# Substitutions in a minibinder against Shewanella LolB

The target was the lipoprotein insertase outer membrane protein LolB from Shewanella.

Target sequence: MNHFTKTASIFFFAMCILLQACSTRPPQDLVNVNVNHVSLAYAWEMQGKLAVRTEQDKFSTNLYWLHTPTRDRITLTTMLGTTVLSLTRDPSGSTLQLDGNTYQDSDPQRLLARLTGWSIPIDTLPLWITGQVSATDVVTKRDDAQRPISAHTHAATSPWQVQFKSWQQQSGAELPRLLDVNKDSIRLKIQVSQWQALAPKDNQITNGVAIATEGTLSE

Starting minibinder sequence: QDDKNEILKVKLIILAKLFLAELAAAKKKKKKKKKKDDDDDYFDEYDSEDDIASQFKNILKLIKALQ

Modelled complex:
């Protein structure tokens, strides 16, 4: 028995594993850009922290969020970098990966709530994380620069409330650094440590004018 | 089992991973000066290493009770 025979067996086993992998279409290529205002970002990614406090639970995680018009990818990790959960959304629905298991629902907020009991406002947070409010949100206080300090959803009972605790500059734009998001006994704290505006690669590669065709990457 | 037990089981698994990582980090801090950043006081969800250890112990008890 020699090492050559053992090496060939390991290589064949690894190759069989690779052949079983299902490939999905990769996300659209995105490149870093600067924007004058967060509303001009086609997409963005952030890194930061999330703290959750409810009547039963209190904890914090590292938070990663890639937000695009059609896709979201949210990853919670421990302070040691171990993945706690990964939640993705695209036009076909949402998928949550947790402890080697995969769960699916058309609604990512319902999926997270059903599996964890945490009613986290995934659909509302992308605007609030960037310091924006929806047309139906009620802004209750603004500072001298007309930035929102506090706002809430228009719900008749138990609205979500946000407070923008501090502000920063990233990717050329102003956005919150620290925000509180609350509803009833649920308390969320979000820190945005890094925020990067993103744009489609085709618009940036072809001299910065919207000349690019959608097919240049599918070759 | 009903949906409430499954939610509790998933939640306890998540919390166990989080508190174990915090315990490992807390032991590191005792041996070395921890890094400080501007937001450390904002995220003070854990009062002490004993609090983290107590919560982890309670989580393990609840996981055992569900089995």
């Amino acid at each position: 028995m020699n090492h050559f025979t053992k090496t060939a067996s390991i290589f064949f086993f690894a190759m069989c594993i690779l052949l079983q992998a299902c490939s999905t279409r990769p996300p659209q290529d995105l490149v870093n850009v600067n924007v004058n205002h967060v509303s001009l970002a086609y997409a963005w990614e952030m890194q930061g922290k999330l703290a959750v406090r409810t009547e039963q639970d209190k904890f914090s995680t590292n938070l990663y969020w890639l937000h695009t018009p059609t896709r979201d990818r949210i990853t919670l990790t421990t302070m040691l970098g171990t993945t706690v959960l990964s939640l993705t959304r695209d036009p076909s629905g949402s998928t949550l990966q947790l402890d080697g298991n995969t769960y699916q629902d058309s609604d990512p907020q319902r999926l997270l709530a059903r599996l964890t009991g945490w009613s986290i406002p995934i659909d509302t947070l992308p605007l609030w994380i960037t310091g924006q409010v929806s047309a139906t949100d009620v802004v209750t206080k603004r500072d001298d620069a007309q930035r929102p300090i506090s706002a809430h959803t228009h719900a008749a009972t138990s609205p979500w409330q946000v407070q923008f605790k501090s502000w920063q500059q990233q990717s050329g734009a102003e956005l919150p650094r620290l925000l509180d998001v609350n509803k009833d006994s649920i308390r969320l704290k979000i820190q945005v440590s890094q925020w990067q505006a993103l744009a489609p690669k085709d618009n940036q590669i072809t001299n910065g004018v919207a000349i690019a065709t959608e097919g240049t990457l599918s070759e | 089992q009903d949906d409430k037990n499954e939610i509790l089981k998933v939640k306890l698994i998540i919390l166990a991973k989080l508190f174990l990582a915090e315990l490992a980090a807390a032991k590191k801090k005792k041996k070395k000066k921890k890094k400080k950043d501007d937001d450390d006081d904002y995220f003070d969800e854990y009062d002490s290493e004993d609090d983290i250890a107590s919560q982890f112990k309670n989580i393990l008890k609840l996981i055992k009770a569900l089995q």

All structures and binding effects described here were computed, not measured.

## Along the binder's first helix

The first mutant had alanine in place of Lys27, a first-helix residue with no lasting contact with LolB. Predicted affinity was essentially unchanged, and the starting design was kept. The alanine did not engage the target either, which probably explains why the lysine was dispensable.

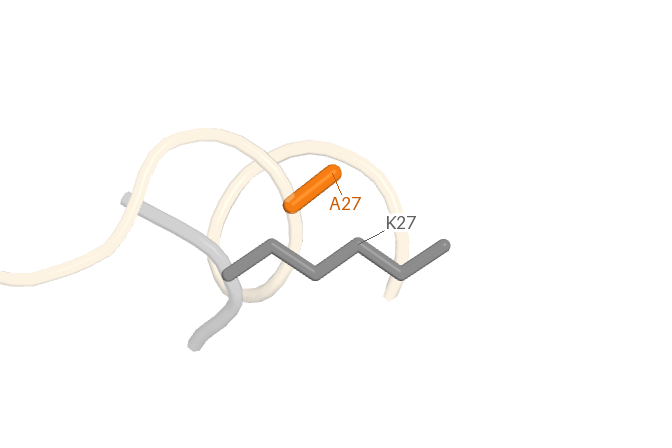
Alanine in place of binder Lys27, with the old side chain gray and the new one orange; target residues, blue in close-ups, are too distant to appear here. Only one of the repeated predictions is pictured each time, with dashes for its possible hydrogen bonds; some don't hold up in repeat predictions, and the text doesn't count them.

Next came glutamine in place of Asp3, which sat near the start of the helix without a steady partner. This mutant was superior by the score and became the best design so far. Gln3 made a hydrogen bond to the backbone of target Arg114, which may have helped secure this end of the helix.

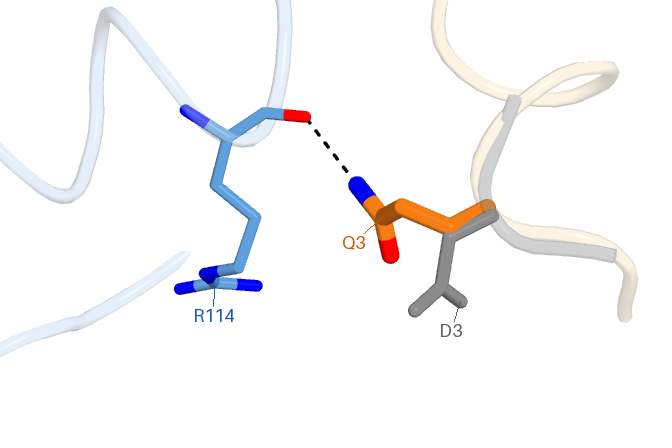
Glutamine in place of binder Asp3, beside target Arg114.

On that background, phenylalanine was put in place of Leu15, which had rested against target Phe59. Predicted affinity increased, and the substitution was carried forward. Phe15 kept the contact with target Phe59 and also reached target Asp57, so the broader ring probably covered this patch more fully.

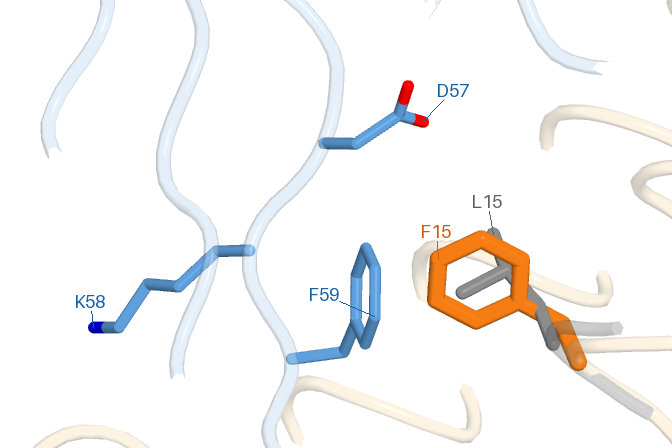
Phenylalanine in place of binder Leu15, with target Asp57, Lys58 and Phe59.

Isoleucine in place of Val10 enlarged a side chain that lay against target Leu98. The mutant scored about level with the best design so far and was not kept. Ile10 touched both Leu98 and Leu115 of the target, but the added hydrophobic contact apparently counted for little by itself.

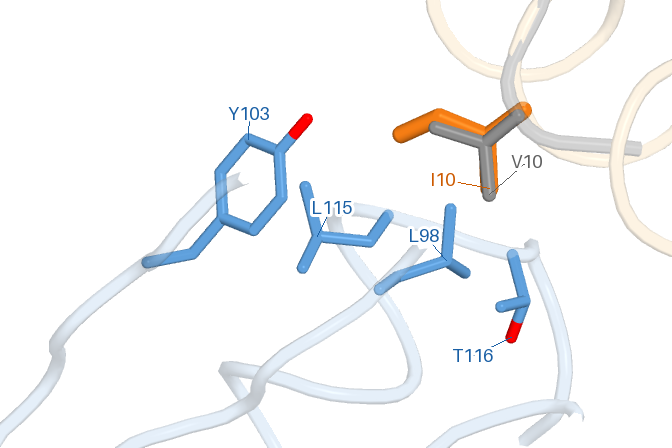
Isoleucine in place of binder Val10, with target Leu98, Tyr103, Leu115 and Thr116.

One turn along, tyrosine went in place of Ile14, which nestled among target Val84, Leu98 and Trp118. The substitution was predicted to impair binding severely and was dropped. No reliable bound arrangement emerged, so the tyrosine's contacts are unknown. A large ring with a polar hydroxyl may have been hard to fit into this hydrophobic site.

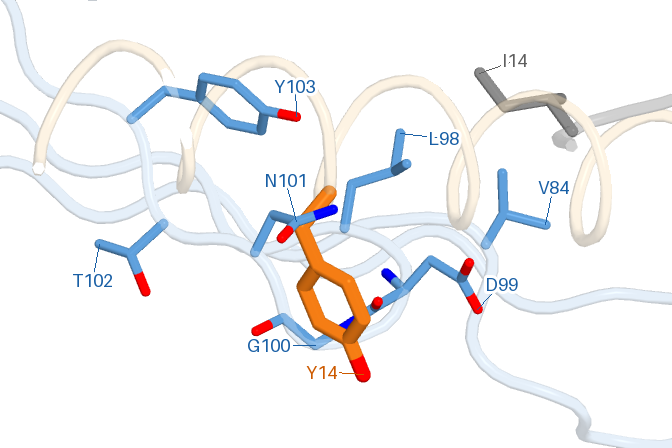
Tyrosine in place of binder Ile14, overlaid on the earlier design's pose, near target Val84, Leu98, Asp99 and Tyr103.

The next mutant combined glutamine in place of Glu6, which had no steady contact, with isoleucine in place of Ala24, which grazed target Leu80. Predicted affinity hardly moved, and neither was retained. Gln6 met target Leu115 and Ile24 settled against target Leu80. Losses elsewhere may have offset these gains: binder Tyr46 left target Phe59 and Ser60, and binder Asp51 lost its salt bridge to target Lys58.

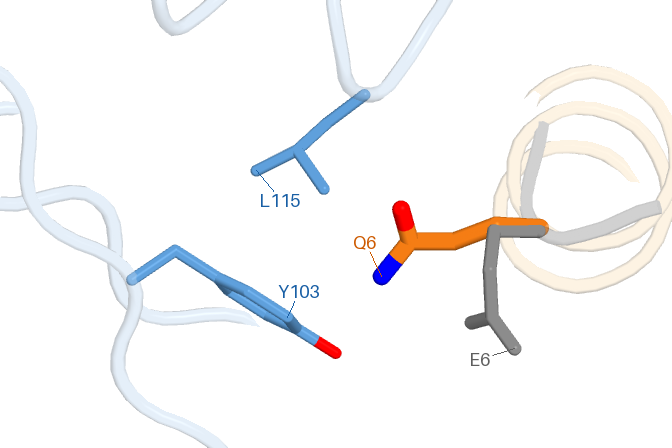
Glutamine in place of binder Glu6, with target Tyr103 and Leu115.

## The second helix, its adjoining loop and the hydrophobic patches

Glutamate in place of Asp39 was paired with asparagine in place of Asp47. In the binder's second helix, Asp39 had formed a salt bridge with target Arg177, touched target Leu178 and hydrogen-bonded to target Gln191, while Asp47, in the following loop, only brushed target Ser60. The pair was neither superior nor inferior by the score and was set aside. Glu39 preserved the salt bridge, and Asn47 lay against target Phe59 and bonded to the backbone of target Ser60. Binder Tyr42, however, lost its hydrogen bonds to target Leu179 and Asp180, suggesting a roughly even trade.

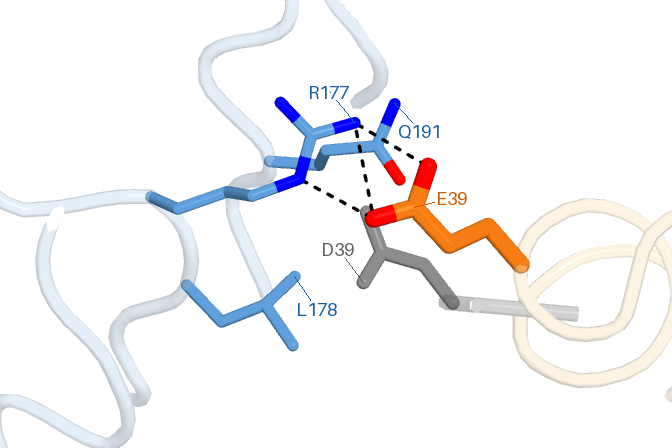
Glutamate in place of binder Asp39, with target Arg177, Leu178 and Gln191.

Three substitutions then came together: isoleucine in place of Val10, leucine in place of Ala25 and leucine in place of Ala53. The valine touched target Leu98, and neither alanine had a steady contact in this design. The combination was predicted to improve binding and became the best design so far. Ile10 again added target Leu115, Leu25 reached Met79 and Leu80 in a target loop, and Leu53 found no partner. Because Ile10 alone had been neutral, the hydrophobic packing of Leu25 is a plausible explanation, though no mutant isolated it.

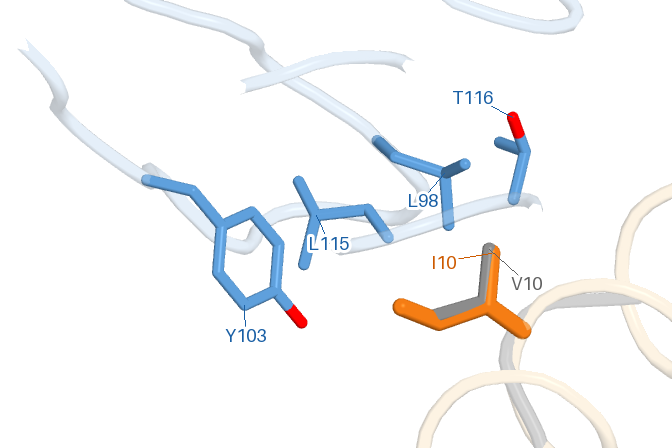
Isoleucine in place of binder Val10, among target Leu98, Tyr103, Leu115 and Thr116.

Glutamate in place of Asp39 was next tried alone, with the aspartate still engaging target Arg177, Leu178 and Gln191. There was no appreciable change in predicted affinity, so aspartate stayed. Glu39 held only target Arg177, which suggested that the charge pairing mattered more here than the neighbouring contacts.

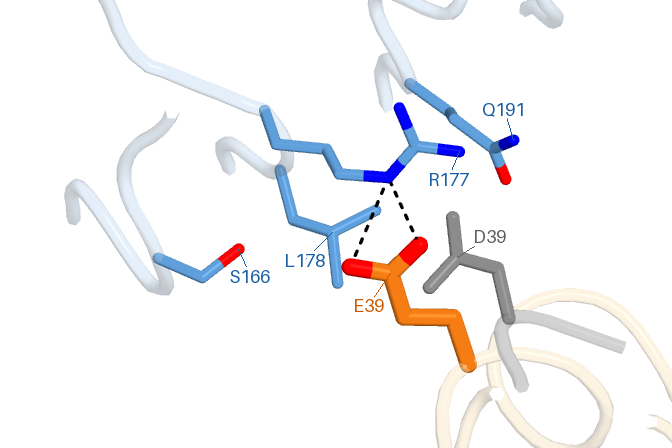
Glutamate in place of binder Asp39, with target Ser166, Arg177, Leu178 and Gln191.

Another mutant carried valine in place of Leu25 and threonine in place of Tyr42. The leucine had covered target Met79 and Leu80. The tyrosine had lain against target Leu178 and Lys189, with hydrogen bonds to the target's Asp180 and Leu179 backbone and, through its own backbone, to Lys189. Predicted affinity decreased, and both substitutions were discarded. Val25 reached only target Met79, Thr42 made no steady contact, and binder Asp39 lost its salt bridge. Both new side chains were probably too short, but their shares of the loss could not be separated.

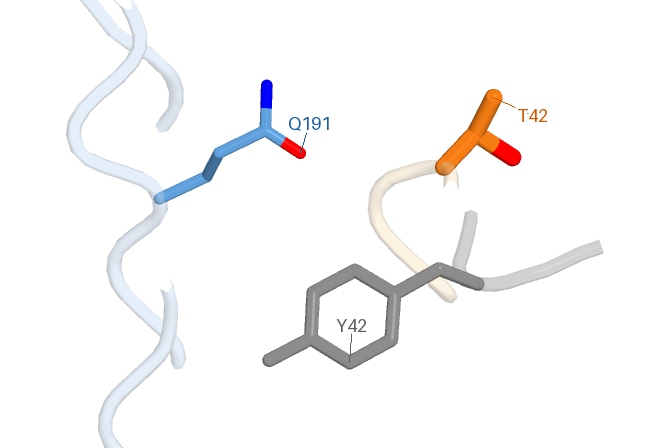
Threonine in place of binder Tyr42, with the old binder overlaid on the new pose, near target Gln191.

Phenylalanine in place of Tyr42 removed just the hydroxyl from the residue that bonded to target Leu179 and Asp180. By the score, this mutant was comparable to the best design so far, which stood. Phe42 touched target Lys165, Leu178, Asp180 and Lys189 and kept the backbone bond to Lys189. The hydroxyl thus seemed to add little, perhaps because water could satisfy its partners equally well.

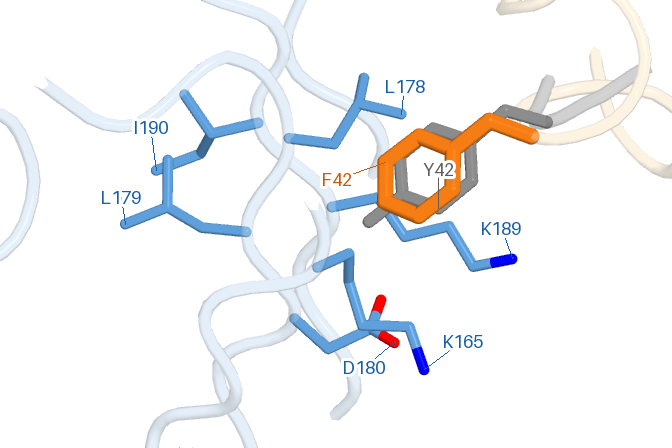
Phenylalanine in place of binder Tyr42, with target Lys165, Leu178, Asp180 and Lys189.

Glutamate in place of Tyr42 then accompanied asparagine in place of Asp47, replacing both the ring against target Leu178 and Lys189 and an acid hydrogen-bonded to target Ser60. This mutant proved superior by the score, and both substitutions were carried forward. Glu42 formed a salt bridge with target Lys189, and Asn47 bonded to both the side chain and backbone of target Ser60. Binder Phe43 gained contacts with target Leu50, Ser60 and Leu178, although binder Glu45 lost its salt bridge to target Arg53.

Charge pairing may have stood in for the ring's packing, while the asparagine amide could donate hydrogen bonds that a carboxylate cannot. Neither substitution was tested alone, and Asn47 had earlier been part of a neutral pair, so the credit belongs to the combination.

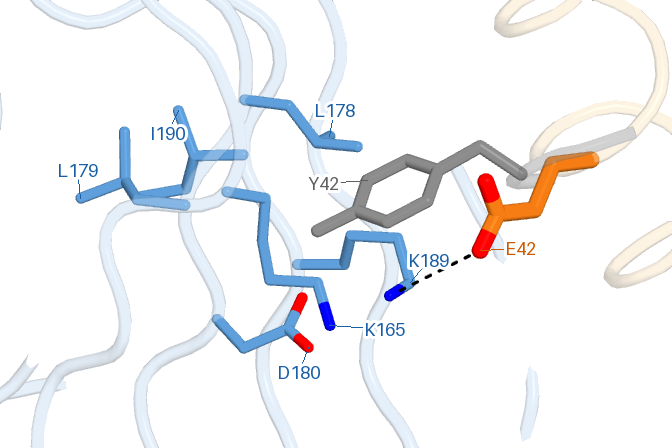
Glutamate in place of binder Tyr42, with target Lys165, Leu178, Asp180 and Lys189.

## Polar positions around the interface

The following mutant had glutamine in place of Glu6, glutamate in place of Asp39 and arginine in place of Asn58. Glu6 had skimmed target Tyr103 and Leu115, Asp39 had paired with target Arg177, and Asn58, in the third helix, had no steady partner. Predicted binding stayed about the same, and none was adopted. Gln6 leaned on target Leu115, Glu39 kept the pairing, and Arg58 made a salt bridge to target Asp57 and a hydrogen bond to the backbone of target Gln56. The new polar contacts may only have repaid the cost of shedding water and ordering a flexible side chain.

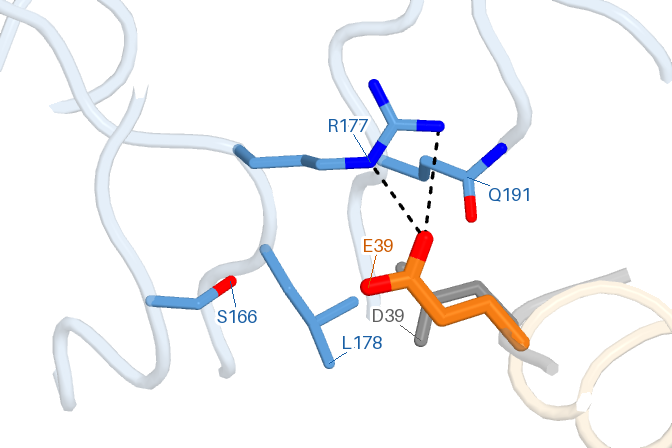
Glutamate in place of binder Asp39, near target Ser166, Arg177, Leu178 and Gln191.

Glutamate in place of Asp39 was also tested singly on this background, where the aspartate's sole partner was target Arg177. It left predicted affinity much as it was and was not kept. The salt bridge persisted, so either acid appeared able to reach the arginine.

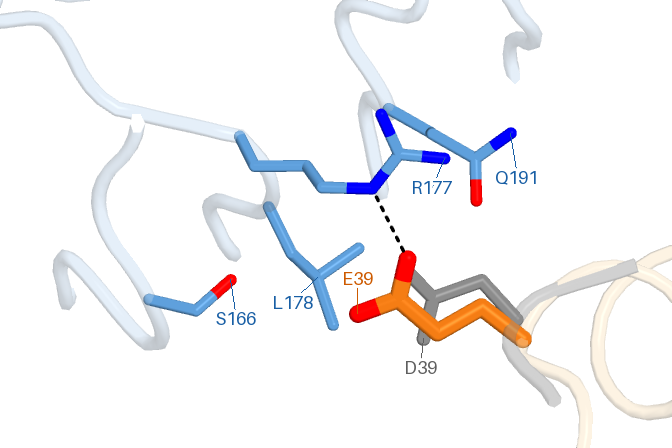
Glutamate in place of binder Asp39, beside target Arg177 and nearby Ser166, Leu178 and Gln191.

## The first and third helices

Phenylalanine was put in place of Ile14, the binder residue set against target Val84, Leu98 and Trp118. The mutant was inferior by the score, and isoleucine remained. Phe14 still touched target Val84 and Trp118 but exchanged target Leu98 for Phe59, while binder Lys17 lost its bond to the backbone of target Thr83 and paired with target Asp99. Together with the tyrosine result, this suggested a site shaped for a compact, branched side chain, where a ring disturbs the fit.

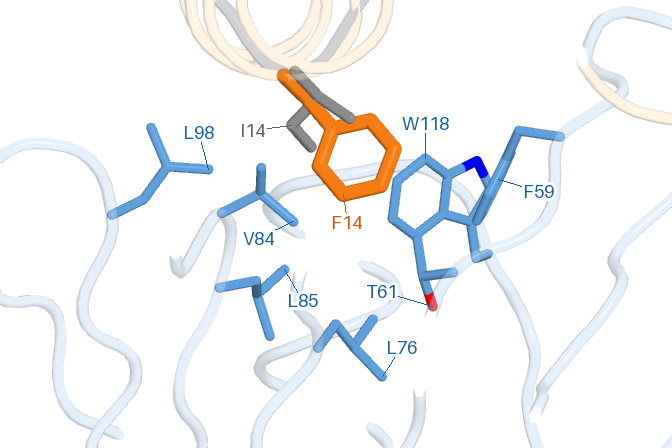
Phenylalanine in place of binder Ile14, with target Phe59, Val84, Leu98 and Trp118.

In the third helix, histidine went in place of Gln55, which lay along target Asp57 and Lys58 and hydrogen-bonded to the latter's backbone. Predicted affinity decreased sharply, and the substitution was rejected. His55 kept that bond and the Asp57 contact and added a bond to the backbone of target Gln56, but no longer packed against target Lys58. These modest changes do not explain so large a loss.

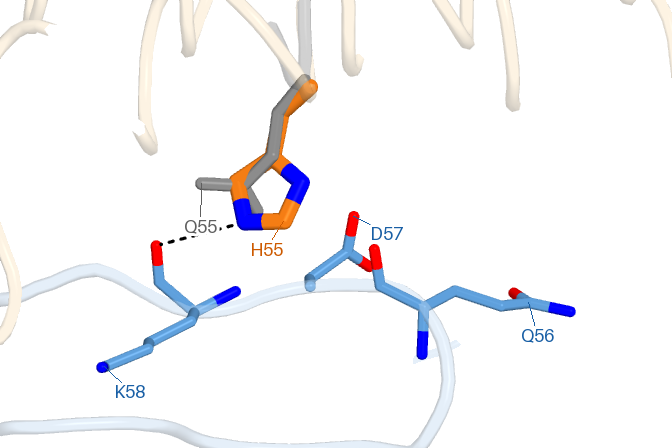
Histidine in place of binder Gln55, with target Gln56, Asp57 and Lys58.

Glutamine in place of Glu6, which only grazed target Tyr103 and Leu115, was combined with proline in place of Glu49, which had no steady contact. The pair was predicted neither to improve nor to impair binding and was not retained. Gln6 again met target Leu115, and Pro49 did not engage LolB. The proline was probably tolerated because it lay at the start of the third helix, where its missing amide hydrogen costs little.

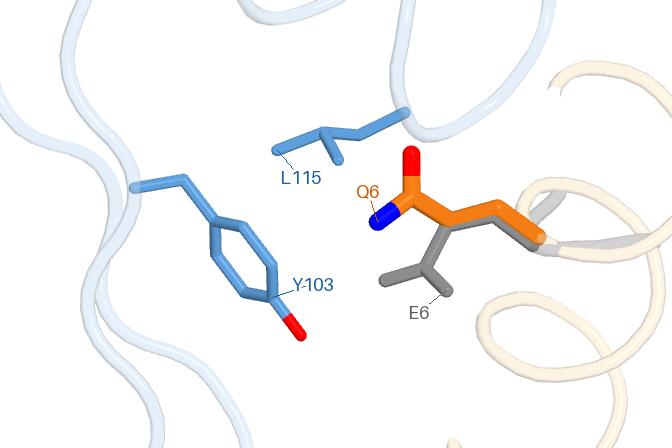
Glutamine in place of binder Glu6, near target Tyr103 and Leu115.

## The interface as a whole

The best design overall was the mutant that added Glu42 and Asn47 to the earlier Gln3, Ile10, Phe15, Leu25 and Leu53. It was far superior to the starting design by the score, and its interface was predicted with confidence.

Final sequence: QDQKNEILKIKLIIFAKLFLAELALAKKKKKKKKKKDDDDDEFDEYNSEDDILSQFKNILKLIKALQ

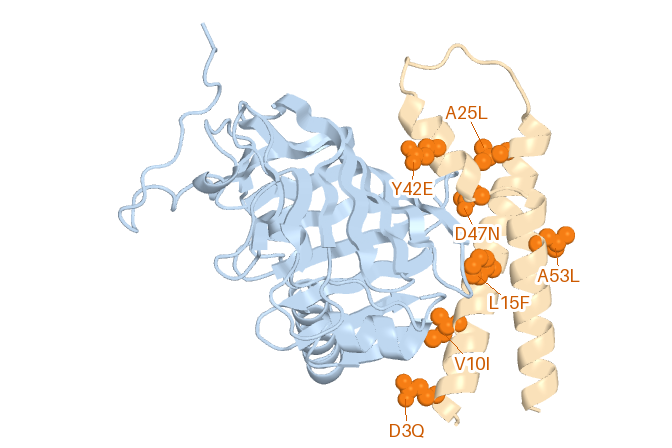
The final complex, with the target pale blue, the binder pale orange and side chains that differ from the start as orange spheres.

The predictions favored a hydrophobic face on the binder's first helix. Ile7, Ile10, Ile13 and Ile14 covered the target patch around Val84, Leu98, Leu115 and Trp118. An aromatic ring suited binder position 15, beside target Phe59, and leucine at 25 spanned target Met79 and Leu80. Glutamine was favored over aspartate at binder position 3, although its hydrogen bond was not among the final contacts.

Across the target's strands, the favored design placed binder Phe43 and Tyr46, neither of which was varied, among polar partners. Binder Asp40, Glu42 and Asp51 paired with target Lys49, Lys189 and Lys58 respectively, and either acid at position 39 served for target Arg177. The amides of binder Asn47 and Gln55 bonded to the target backbone at Ser60 and Lys58.

The predictions argued against aromatic rings at binder position 14, histidine at 55, and shortening positions 25 and 42 together to valine and threonine. Mutants with extra contacts at binder positions 6, 24 and 58 brought no clear predicted gain, so preserving the hydrophobic fit and the existing polar pairings appeared to matter more than adding contacts at the edges.